An antibody Fv against a small secreted fungal protein

A proline, flanked by leucine and glycine in a short helical turn, was the most distinctive residue of this site. It belonged to a small secreted protein from the leotiomyceta, possibly shown here as a single domain. The structures were computed, and the effects on binding, however believable, were never more than predictions.

Target: MRFFTTTVAIMAGLSASGSAFVIHTYSDEKCEKAVQKDVNIWDSSCADWIDGFKSFKIKTWGGKHQKAYFFAQGGCSSLPGAIDSGYVDSSTHDYKLGECNSYGDTSVNAVNSLAG

Starting Fv: VH: DVQLQESGPSLVKPSQTLSLTCSVTGDSEPGLPISWIRKFPGNRLEYMGYVVSDSYRYYNPSLKSRISITRDTSKNQYYLDLNSVTTEDTATYYCANLNLAYWGQGTLVTVSA VL: DIVLTQSPATLSVTPGNSVSLSCRASQSVDTVLHWYQQKSHESPRLLIKYATTLESGIPSRFRGRGRGTRFRLSINSVETEDFGMYFCQQSYSLPLTFGGGTKLEIK

Predicted structure:
Amino acid sequence: MRFFTTTVAIMAGLSASGSAFVIHTYSDEKCEKAVQKDVNIWDSSCADWIDGFKSFKIKTWGGKHQKAYFFAQGGCSSLPGAIDSGYVDSSTHDYKLGECNSYGDTSVNAVNSLAG
Amino acid sequence: DVQLQESGPSLVKPSQTLSLTCSVTGDSEPGLPISWIRKFPGNRLEYMGYVVSDSYRYYNPSLKSRISITRDTSKNQYYLDLNSVTTEDTATYYCANLNLAYWGQGTLVTVSA
Amino acid sequence: DIVLTQSPATLSVTPGNSVSLSCRASQSVDTVLHWYQQKSHESPRLLIKYATTLESGIPSRFRGRGRGTRFRLSINSVETEDFGMYFCQQSYSLPLTFGGGTKLEIK
Repeated sequence: MRFFTTTVAIMAGLSASGSAFVIHTYSDEKCEKAVQKDVNIWDSSCADWIDGFKSFKIKTWGGKHQKAYFFAQGGCSSLPGAIDSGYVDSSTHDYKLGECNSYGDTSVNAVNSLAG
Repeated sequence: DVQLQESGPSLVKPSQTLSLTCSVTGDSEPGLPISWIRKFPGNRLEYMGYVVSDSYRYYNPSLKSRISITRDTSKNQYYLDLNSVTTEDTATYYCANLNLAYWGQGTLVTVSA
Repeated sequence: DIVLTQSPATLSVTPGNSVSLSCRASQSVDTVLHWYQQKSHESPRLLIKYATTLESGIPSRFRGRGRGTRFRLSINSVETEDFGMYFCQQSYSLPLTFGGGTKLEIK
């Protein structure tokens, strides 16, 4: 079940002023079987997937010092349990736009970001 | 090269506040998220909580209003305060990073009259 | 709180032999379970993260497996430096919790 269905549809028009980064999600490990396009991950919010996804690409950078946290479990409450974290802002980003990211057989079931 | 070191008193009287400092060195950016953990006699470990930012903290419900975890990023130091201690709070106290990959040496605190 | 139960409490082994340590969770933690070693007078040392991933610098004789509620840490051909305490730890849900430990000692 997604928390941000309404946020995704509305927030597309806010890219110039919002503190969100944008991802595409995939059901396979190689970014070949798309599940969702243009998923907005807003700062201080949690996006949640029941079935999760196996890979993703970053489409658009987020706000200054925005740091993403990726979780194998649902929800974003256990921050120490994030399987990966990294900056998603345009100047200090730890990722590359359009590059496929995967954690092997481990699905991502929640994504959060926090201003660092 | 990140190093963490706990400091503070080794003996605290019941009903007082236990106050410890975690000093962090070797990180390229101050403000590393920090966890506190304690180990009781008999090898039981308890996760106490963390601080990520001035407005983002977690405290174990078992410690409720007794615990405070704060930081001073200008000194790259983190503070644990535990109020109203009893002899059951006697433990070795550790600081670690958020995901518990890097740990300090630990400091033994004895609570005794 | 998720309870982690480790067995055995103590394991005696002759160097060169292999051992396996168990950790059972009271509810599923998926793969979000980690293993630590702690020797006398030292801090805990992360060995295995996310059930199976060897931490950098840890010898390949250490292996982890499991998912859900049952996990094992194996040490192939135990060396004298491996004796000490071993803890499992879950980060699936807060509060984070630790197992009671297994003491690995020389036989």

Numbering runs sequentially along each chain rather than by an antibody scheme. Binder residues carry VH or VL, and all others are the target's.

At the start, that proline, Pro80, lay against VH Tyr50, VH Leu98 and VL Leu96. VH Leu98 also met Leu79, and VH Tyr56 spanned Leu79 and Leu114. VL Tyr50 rested on Ile83 and hydrogen-bonded to the backbone from Gly81 to Ile83, while CDR-L3 lay along Gln73 and Ser78.

The first trial was VH Ser55Asp, and its predicted effect, in a word, was better. Neither residue at this CDR-H2 position held a steady contact with the target, so the interface offered no explanation. The variant became the current lead.

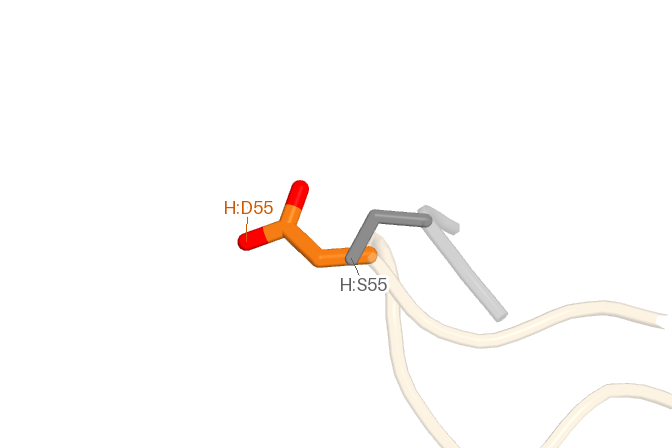
VH Ser55Asp, with the old side chain gray and the new one orange; target residues, blue in the close-ups, are too distant to appear here. The close-ups each come from a single predicted structure, whose polar contacts are dashed; only those that persist from model to model count as bonds in the text.

The thing to know about VH Ser53Ala + VL Ser91Val + VL Leu94Gly was that it greatly weakened the modelled interaction. No reliable pose emerged. In the lead, VH Ser53 had grazed Ala115 and Gly116, while Ser78 had a hydrogen bond with the VL Ser91 backbone and lay against VL Leu94. Glycine may have left that loop less supported, but no substitution could be blamed individually.

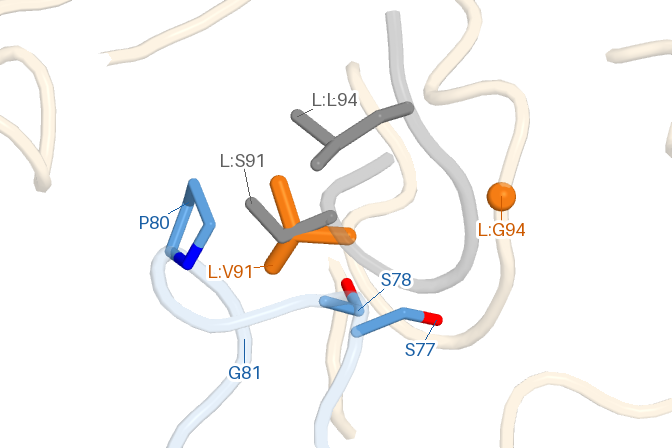
VL Ser91Val and VL Leu94Gly beside Ser77, Ser78, Pro80 and Gly81.

When the binder took on VH Glu29Leu + VH Leu98Asp, its predicted engagement was impaired. VH Leu29 settled against His65 and Tyr87, where the glutamate had only brushed Tyr87. VH Asp98, in CDR-H3, formed a salt bridge to Lys67 and a hydrogen bond to Tyr69, but gave up Leu79 and Pro80. The new polar bonds perhaps could not repay that lost hydrophobic cover, even with VH Pro33 now meeting Leu79.

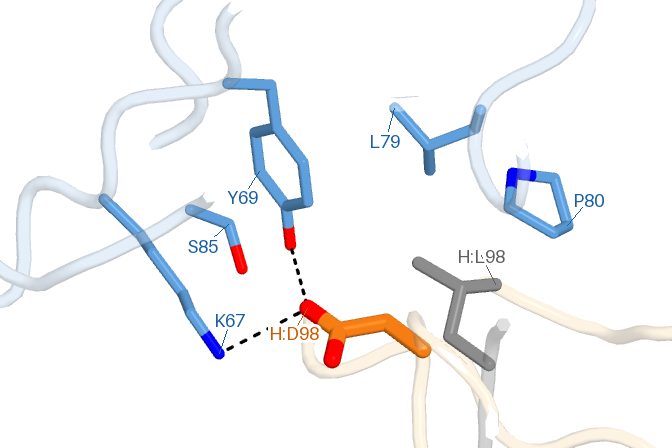
VH Leu98Asp with Lys67, Tyr69, Leu79 and Pro80.

Honestly, the VH Leu98Val mutant looked like a step backward in the model. Valine, a carbon shorter, only skimmed Leu79 and Pro80 where leucine had packed against them. In this pose, reach seemed to matter as well as hydrophobicity.

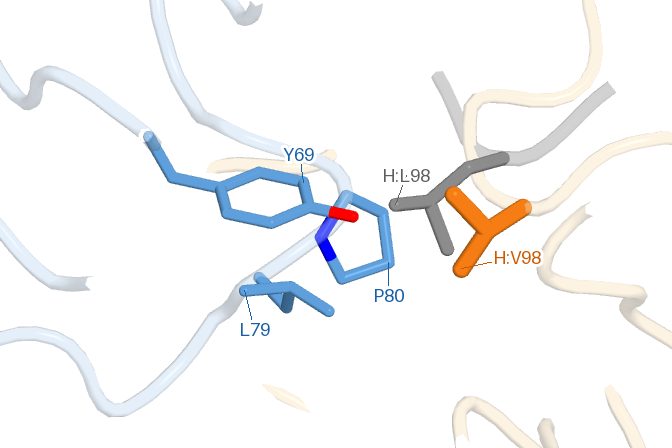
VH Leu98Val near Tyr69, Leu79 and Pro80.

As a result of VH Glu29Asp + VL Leu96Arg, predicted affinity fell sharply, and the Fv could not be placed with confidence. VH Glu29 had been marginal, whereas VL Leu96 had sat on Pro80. A long, charged arginine against that nonpolar ring was the likelier culprit, though it was not tested alone.

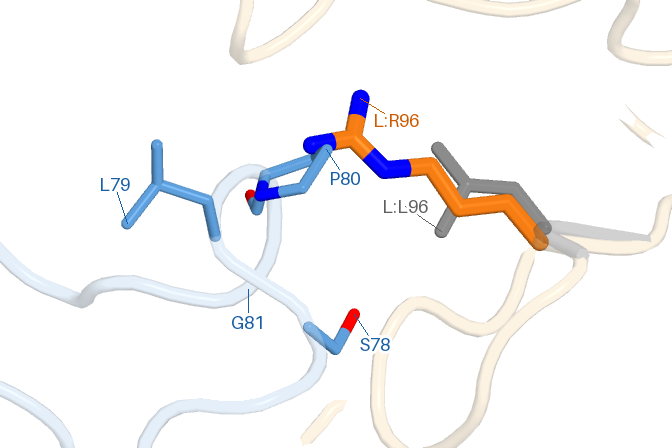
VL Leu96Arg laid onto the earlier pose, beside Ser78, Leu79, Pro80 and Gly81.

The VH Tyr56Phe + VL Asp30Ser + VL Ser93Arg + VL Leu94Tyr variant showed much poorer predicted binding, with no dependable pose. VH Tyr56 had covered Leu114, and VL Asp30 had skirted Ala72 and Gln73. VL Ser93 and VL Leu94 had both faced Ser78, so two bulkier side chains there may have crowded the approach.

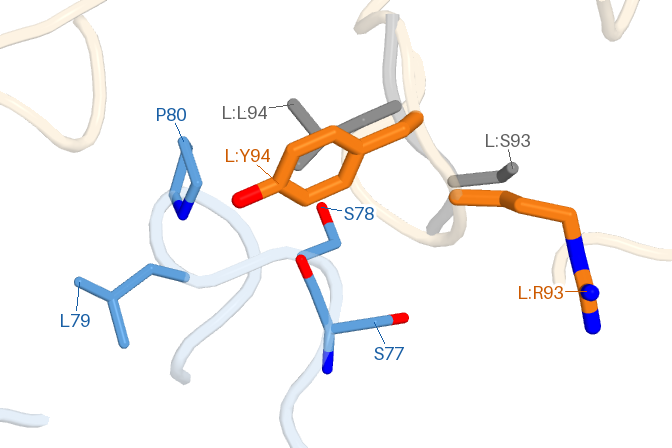
VL Leu94Tyr and VL Ser93Arg laid onto the earlier pose, near Ser77, Ser78, Leu79 and Pro80.

Summed up in a word, the prediction for VH Ala101Glu was neutral. This CDR-H3 position had no lasting target contact with either side chain. Nearby VH Asn99 moved against Pro80 without evident benefit, and the current lead stayed as it was.

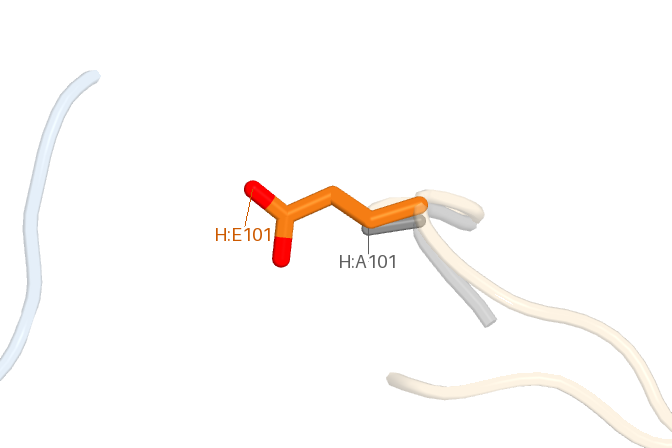
VH Ala101Glu, with no target residue close enough to draw.

What stood out about VH Ser53Asn + VL Val32Gln + VL Ser91Asp + VL Leu94Tyr was how severely it weakened the computed interaction. The pose became uncertain. Beyond the peripheral VH change, it replaced the valine lying on Gly81 and the two CDR-L3 residues holding Ser78. I suspected that larger, more polar groups fitted badly so close to the helical turn.

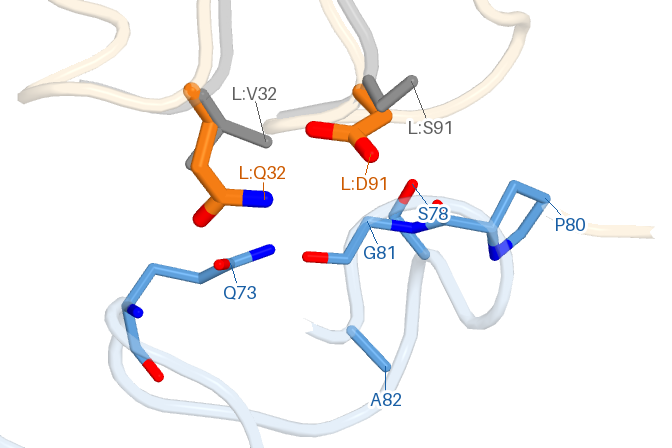
VL Val32Gln and VL Ser91Asp laid onto the earlier pose, with Gln73, Ser78, Pro80 and Gly81.

With VH Glu29Gln + VH Tyr56Leu + VL Tyr50Asn + VL Leu96Thr, expected engagement was badly impaired, and no convincing complex formed. The last three positions had packed against Leu114, Ile83 and Pro80 respectively, and VL Tyr50 had also bonded to the target backbone. Shrinking them together may have stripped away too much nonpolar surface.

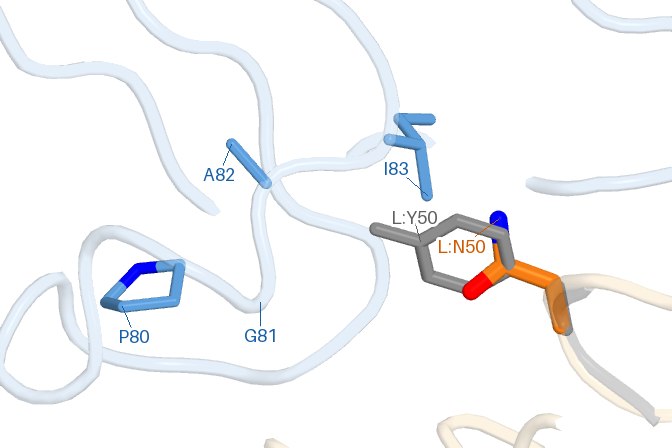
VL Tyr50Asn laid onto the earlier pose, beside Pro80, Gly81, Ala82 and Ile83.

Frankly, VH Pro33Val + VH Val52Ile + VH Tyr56Met + VL Leu96Ile looked like a setback in the prediction. VH Met56 still covered Leu114, and VL Ile96 still met Pro80, now joined by VL Ser91 and VL Leu94. Only faint contacts vanished, those of VH Pro33 with Tyr69 and VH Val52 with Leu114, which hardly explained the result.

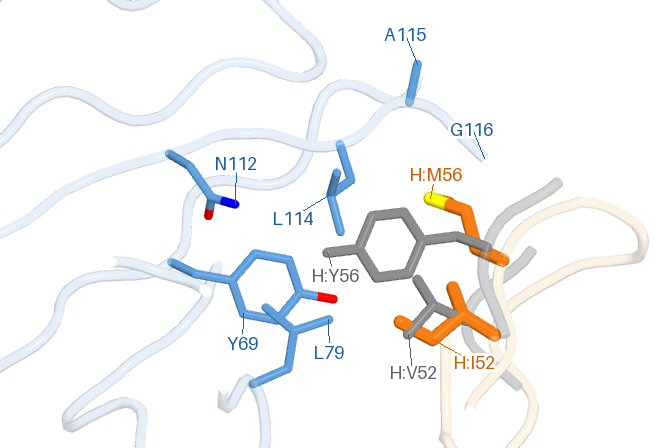
VH Tyr56Met and VH Val52Ile near Tyr69, Leu79 and Leu114.

Following VL Asp30Gly + VL Leu94Asp, computed affinity decreased. The glycine lost a light touch on Ala72 and Gln73. VL Asp94 kept its packing on Ser78 and added a hydrogen bond to it, and the VL Tyr92 backbone bonded to Ser77. The cost of stripping water from a carboxylate may have outweighed these gains.

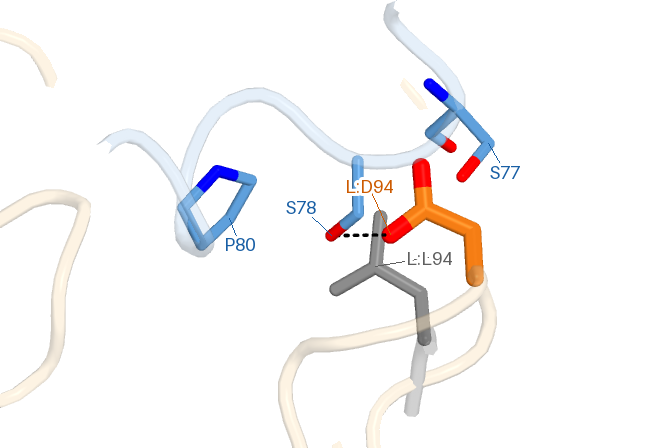
VL Leu94Asp with Ser77, Ser78 and Pro80.

The VH Leu98Val + VH Asn99Leu + VL Tyr50Val variant showed better predicted binding and became the current lead. The pose shifted. VH Leu99 lay across Tyr69, Ala82 and Asp84, where asparagine had merely grazed Pro80. VL Val50 gave up the tyrosine's backbone hydrogen bonds but packed against Ile83 and Thr106. VH Val98, unfavorable alone, now sat properly on Leu79 and Pro80, perhaps because the new pose brought them within reach.

Elsewhere, VL Thr31 hydrogen-bonded to Thr106, VH Glu29 met His65 and VH Pro33 met Leu79. VH Tyr56 left Leu114, and VL Ser91 lost its bond to Ser78.

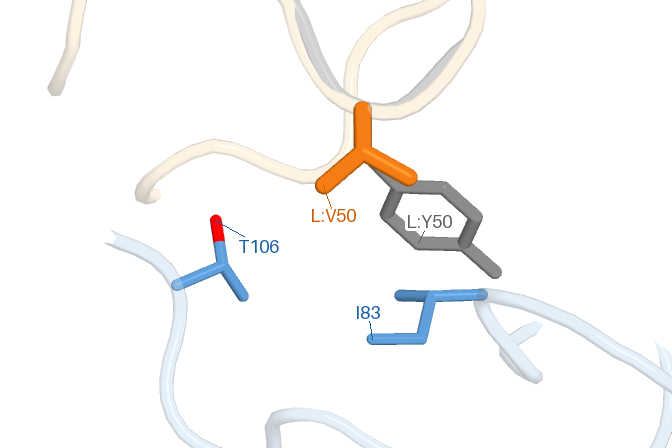
VL Tyr50Val beside Ile83 and Thr106, with the old binder laid onto the new pose.

For VL Thr31Asp + VL Leu96Ile, the one-word forecast was worse, and by a wide margin. VL Asp31 lost the hydrogen bond to Thr106 and only brushed it and Ala72. VL Ile96 stayed on Pro80, but the pose moved, and VH Pro33, VH Val52 and VH Val98 all came off Leu79. Uncovering that leucine plausibly did much of the damage.

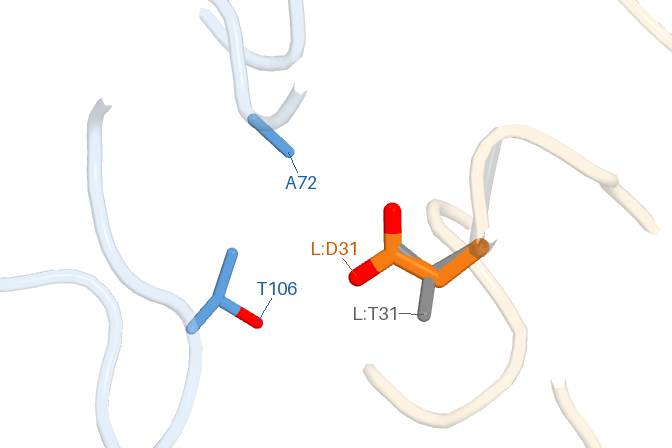
VL Thr31Asp near Ala72 and Thr106, with the old binder laid onto the new pose.

The main point about VH Glu29Val + VH Pro30Thr + VL Val50Tyr was that it drastically weakened the predicted interaction, leaving no trustworthy pose. VH Glu29 had by now been hydrogen-bonding to His65 and packing on Tyr87, while VH Pro30 just reached Gly116. Valine could not make that bond, and the restored VL tyrosine may no longer have fitted beside Ile83 and Thr106.

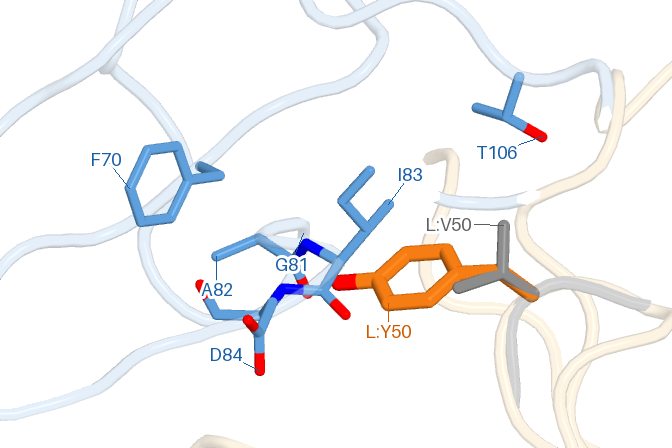
VL Val50Tyr laid onto the earlier pose, with Ala82, Ile83, Asp84 and Thr106.

Once the binder took on VH Ser53Asn + VL Asp30Gly + VL Tyr92Thr + VL Leu96Pro, its modelled engagement was enhanced, and this became the current lead. VH Asn53 hydrogen-bonded to the Ala115 backbone, where serine had made no steady contact. VL Thr92 still packed on Gln73, though without the earlier backbone bond, and VL Pro96 stayed on Pro80. Neither residue at VL position 30 engaged the target.

VH Glu29 gained a hydrogen bond to the target's Thr92, VH Tyr56 returned to Leu114, and VH Tyr50 took over Leu79 from VH Pro33 and VH Val52. The VL Thr31 bond to Thr106 disappeared. The credit could not be divided among the substitutions.

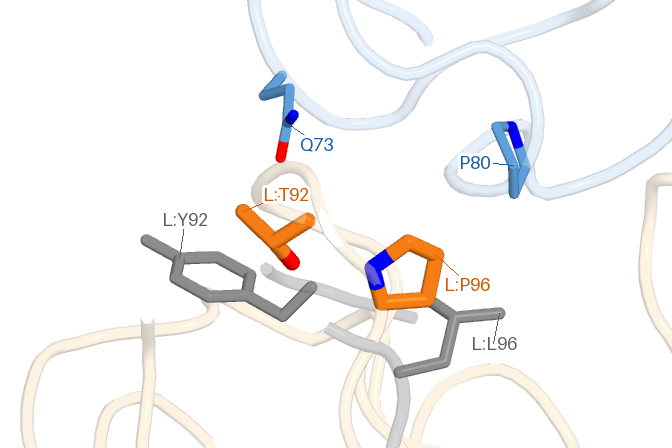
VL Tyr92Thr and VL Leu96Pro with Gln73 and Pro80.

To be honest, the VH Arg57Ile + VH Ala101Glu mutant looked like an improvement in the model, and it was carried forward. Neither position held the target before or after, but VH Asp27 now packed against Tyr87 and hydrogen-bonded to it. VH Ala101Glu had been neutral in an earlier background, which hinted at an indirect effect of VH Arg57Ile without establishing it.

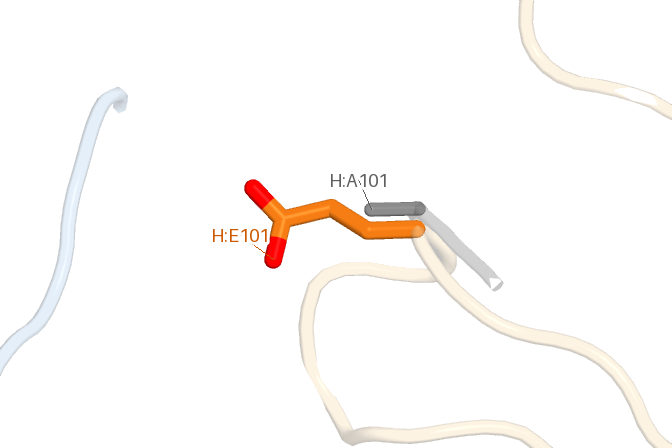
VH Ala101Glu in this pairing, with no target residue near enough to show.

That design was the best overall, with a confidently modelled interface and far better predicted binding than the start. It carried VH Ser53Asn + Ser55Asp + Arg57Ile + Leu98Val + Asn99Leu + Ala101Glu and VL Asp30Gly + Tyr50Val + Tyr92Thr + Leu96Pro.

Final Fv: VH: DVQLQESGPSLVKPSQTLSLTCSVTGDSEPGLPISWIRKFPGNRLEYMGYVVNDDYIYYNPSLKSRISITRDTSKNQYYLDLNSVTTEDTATYYCANVLLEYWGQGTLVTVSA VL: DIVLTQSPATLSVTPGNSVSLSCRASQSVGTVLHWYQQKSHESPRLLIKVATTLESGIPSRFRGRGRGTRFRLSINSVETEDFGMYFCQQSTSLPPTFGGGTKLEIK

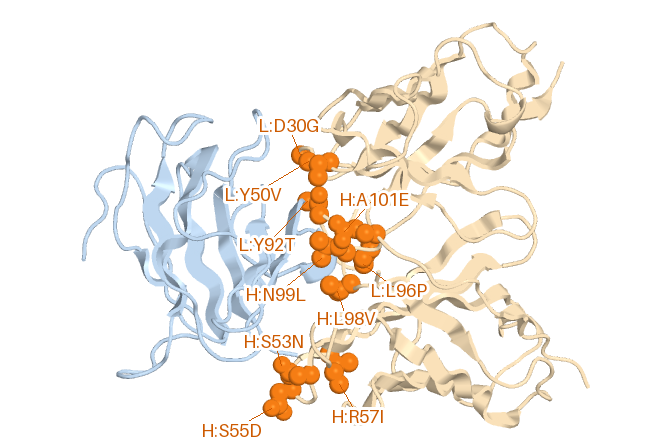
The final complex, with the target pale blue, the binder pale orange and side chains that differ from the start as orange spheres.

Overall, the predictions favored close, largely nonpolar cover of Leu79 and Pro80, supplied by VH Tyr50 and VH Val98, with VL Ser91, VL Leu94 and VL Pro96 also enclosing the proline. Around this core they favored VH Leu99 over Tyr69 and Ala82, compact valines at VL positions 32 and 50 against Gly81 and Ile83, and VH Val52 and VH Tyr56 on Leu114. Polar groups suited the rim: VH Asp27 at Tyr87, VH Glu29 at His65 and the target's Thr92 (despite the like charge of nearby Asp89), and VH Asn53 and framework VH Arg71 at the C-terminal backbone.

They disfavored designs that put charge against the helical turn or Ser78, added bulk to CDR-L3, or uncovered Leu79, although most of that evidence came from combined substitutions. Extra hydrogen bonds did not guarantee a predicted gain, and the preferred size at VH position 98 appeared to depend on its neighbors and the pose.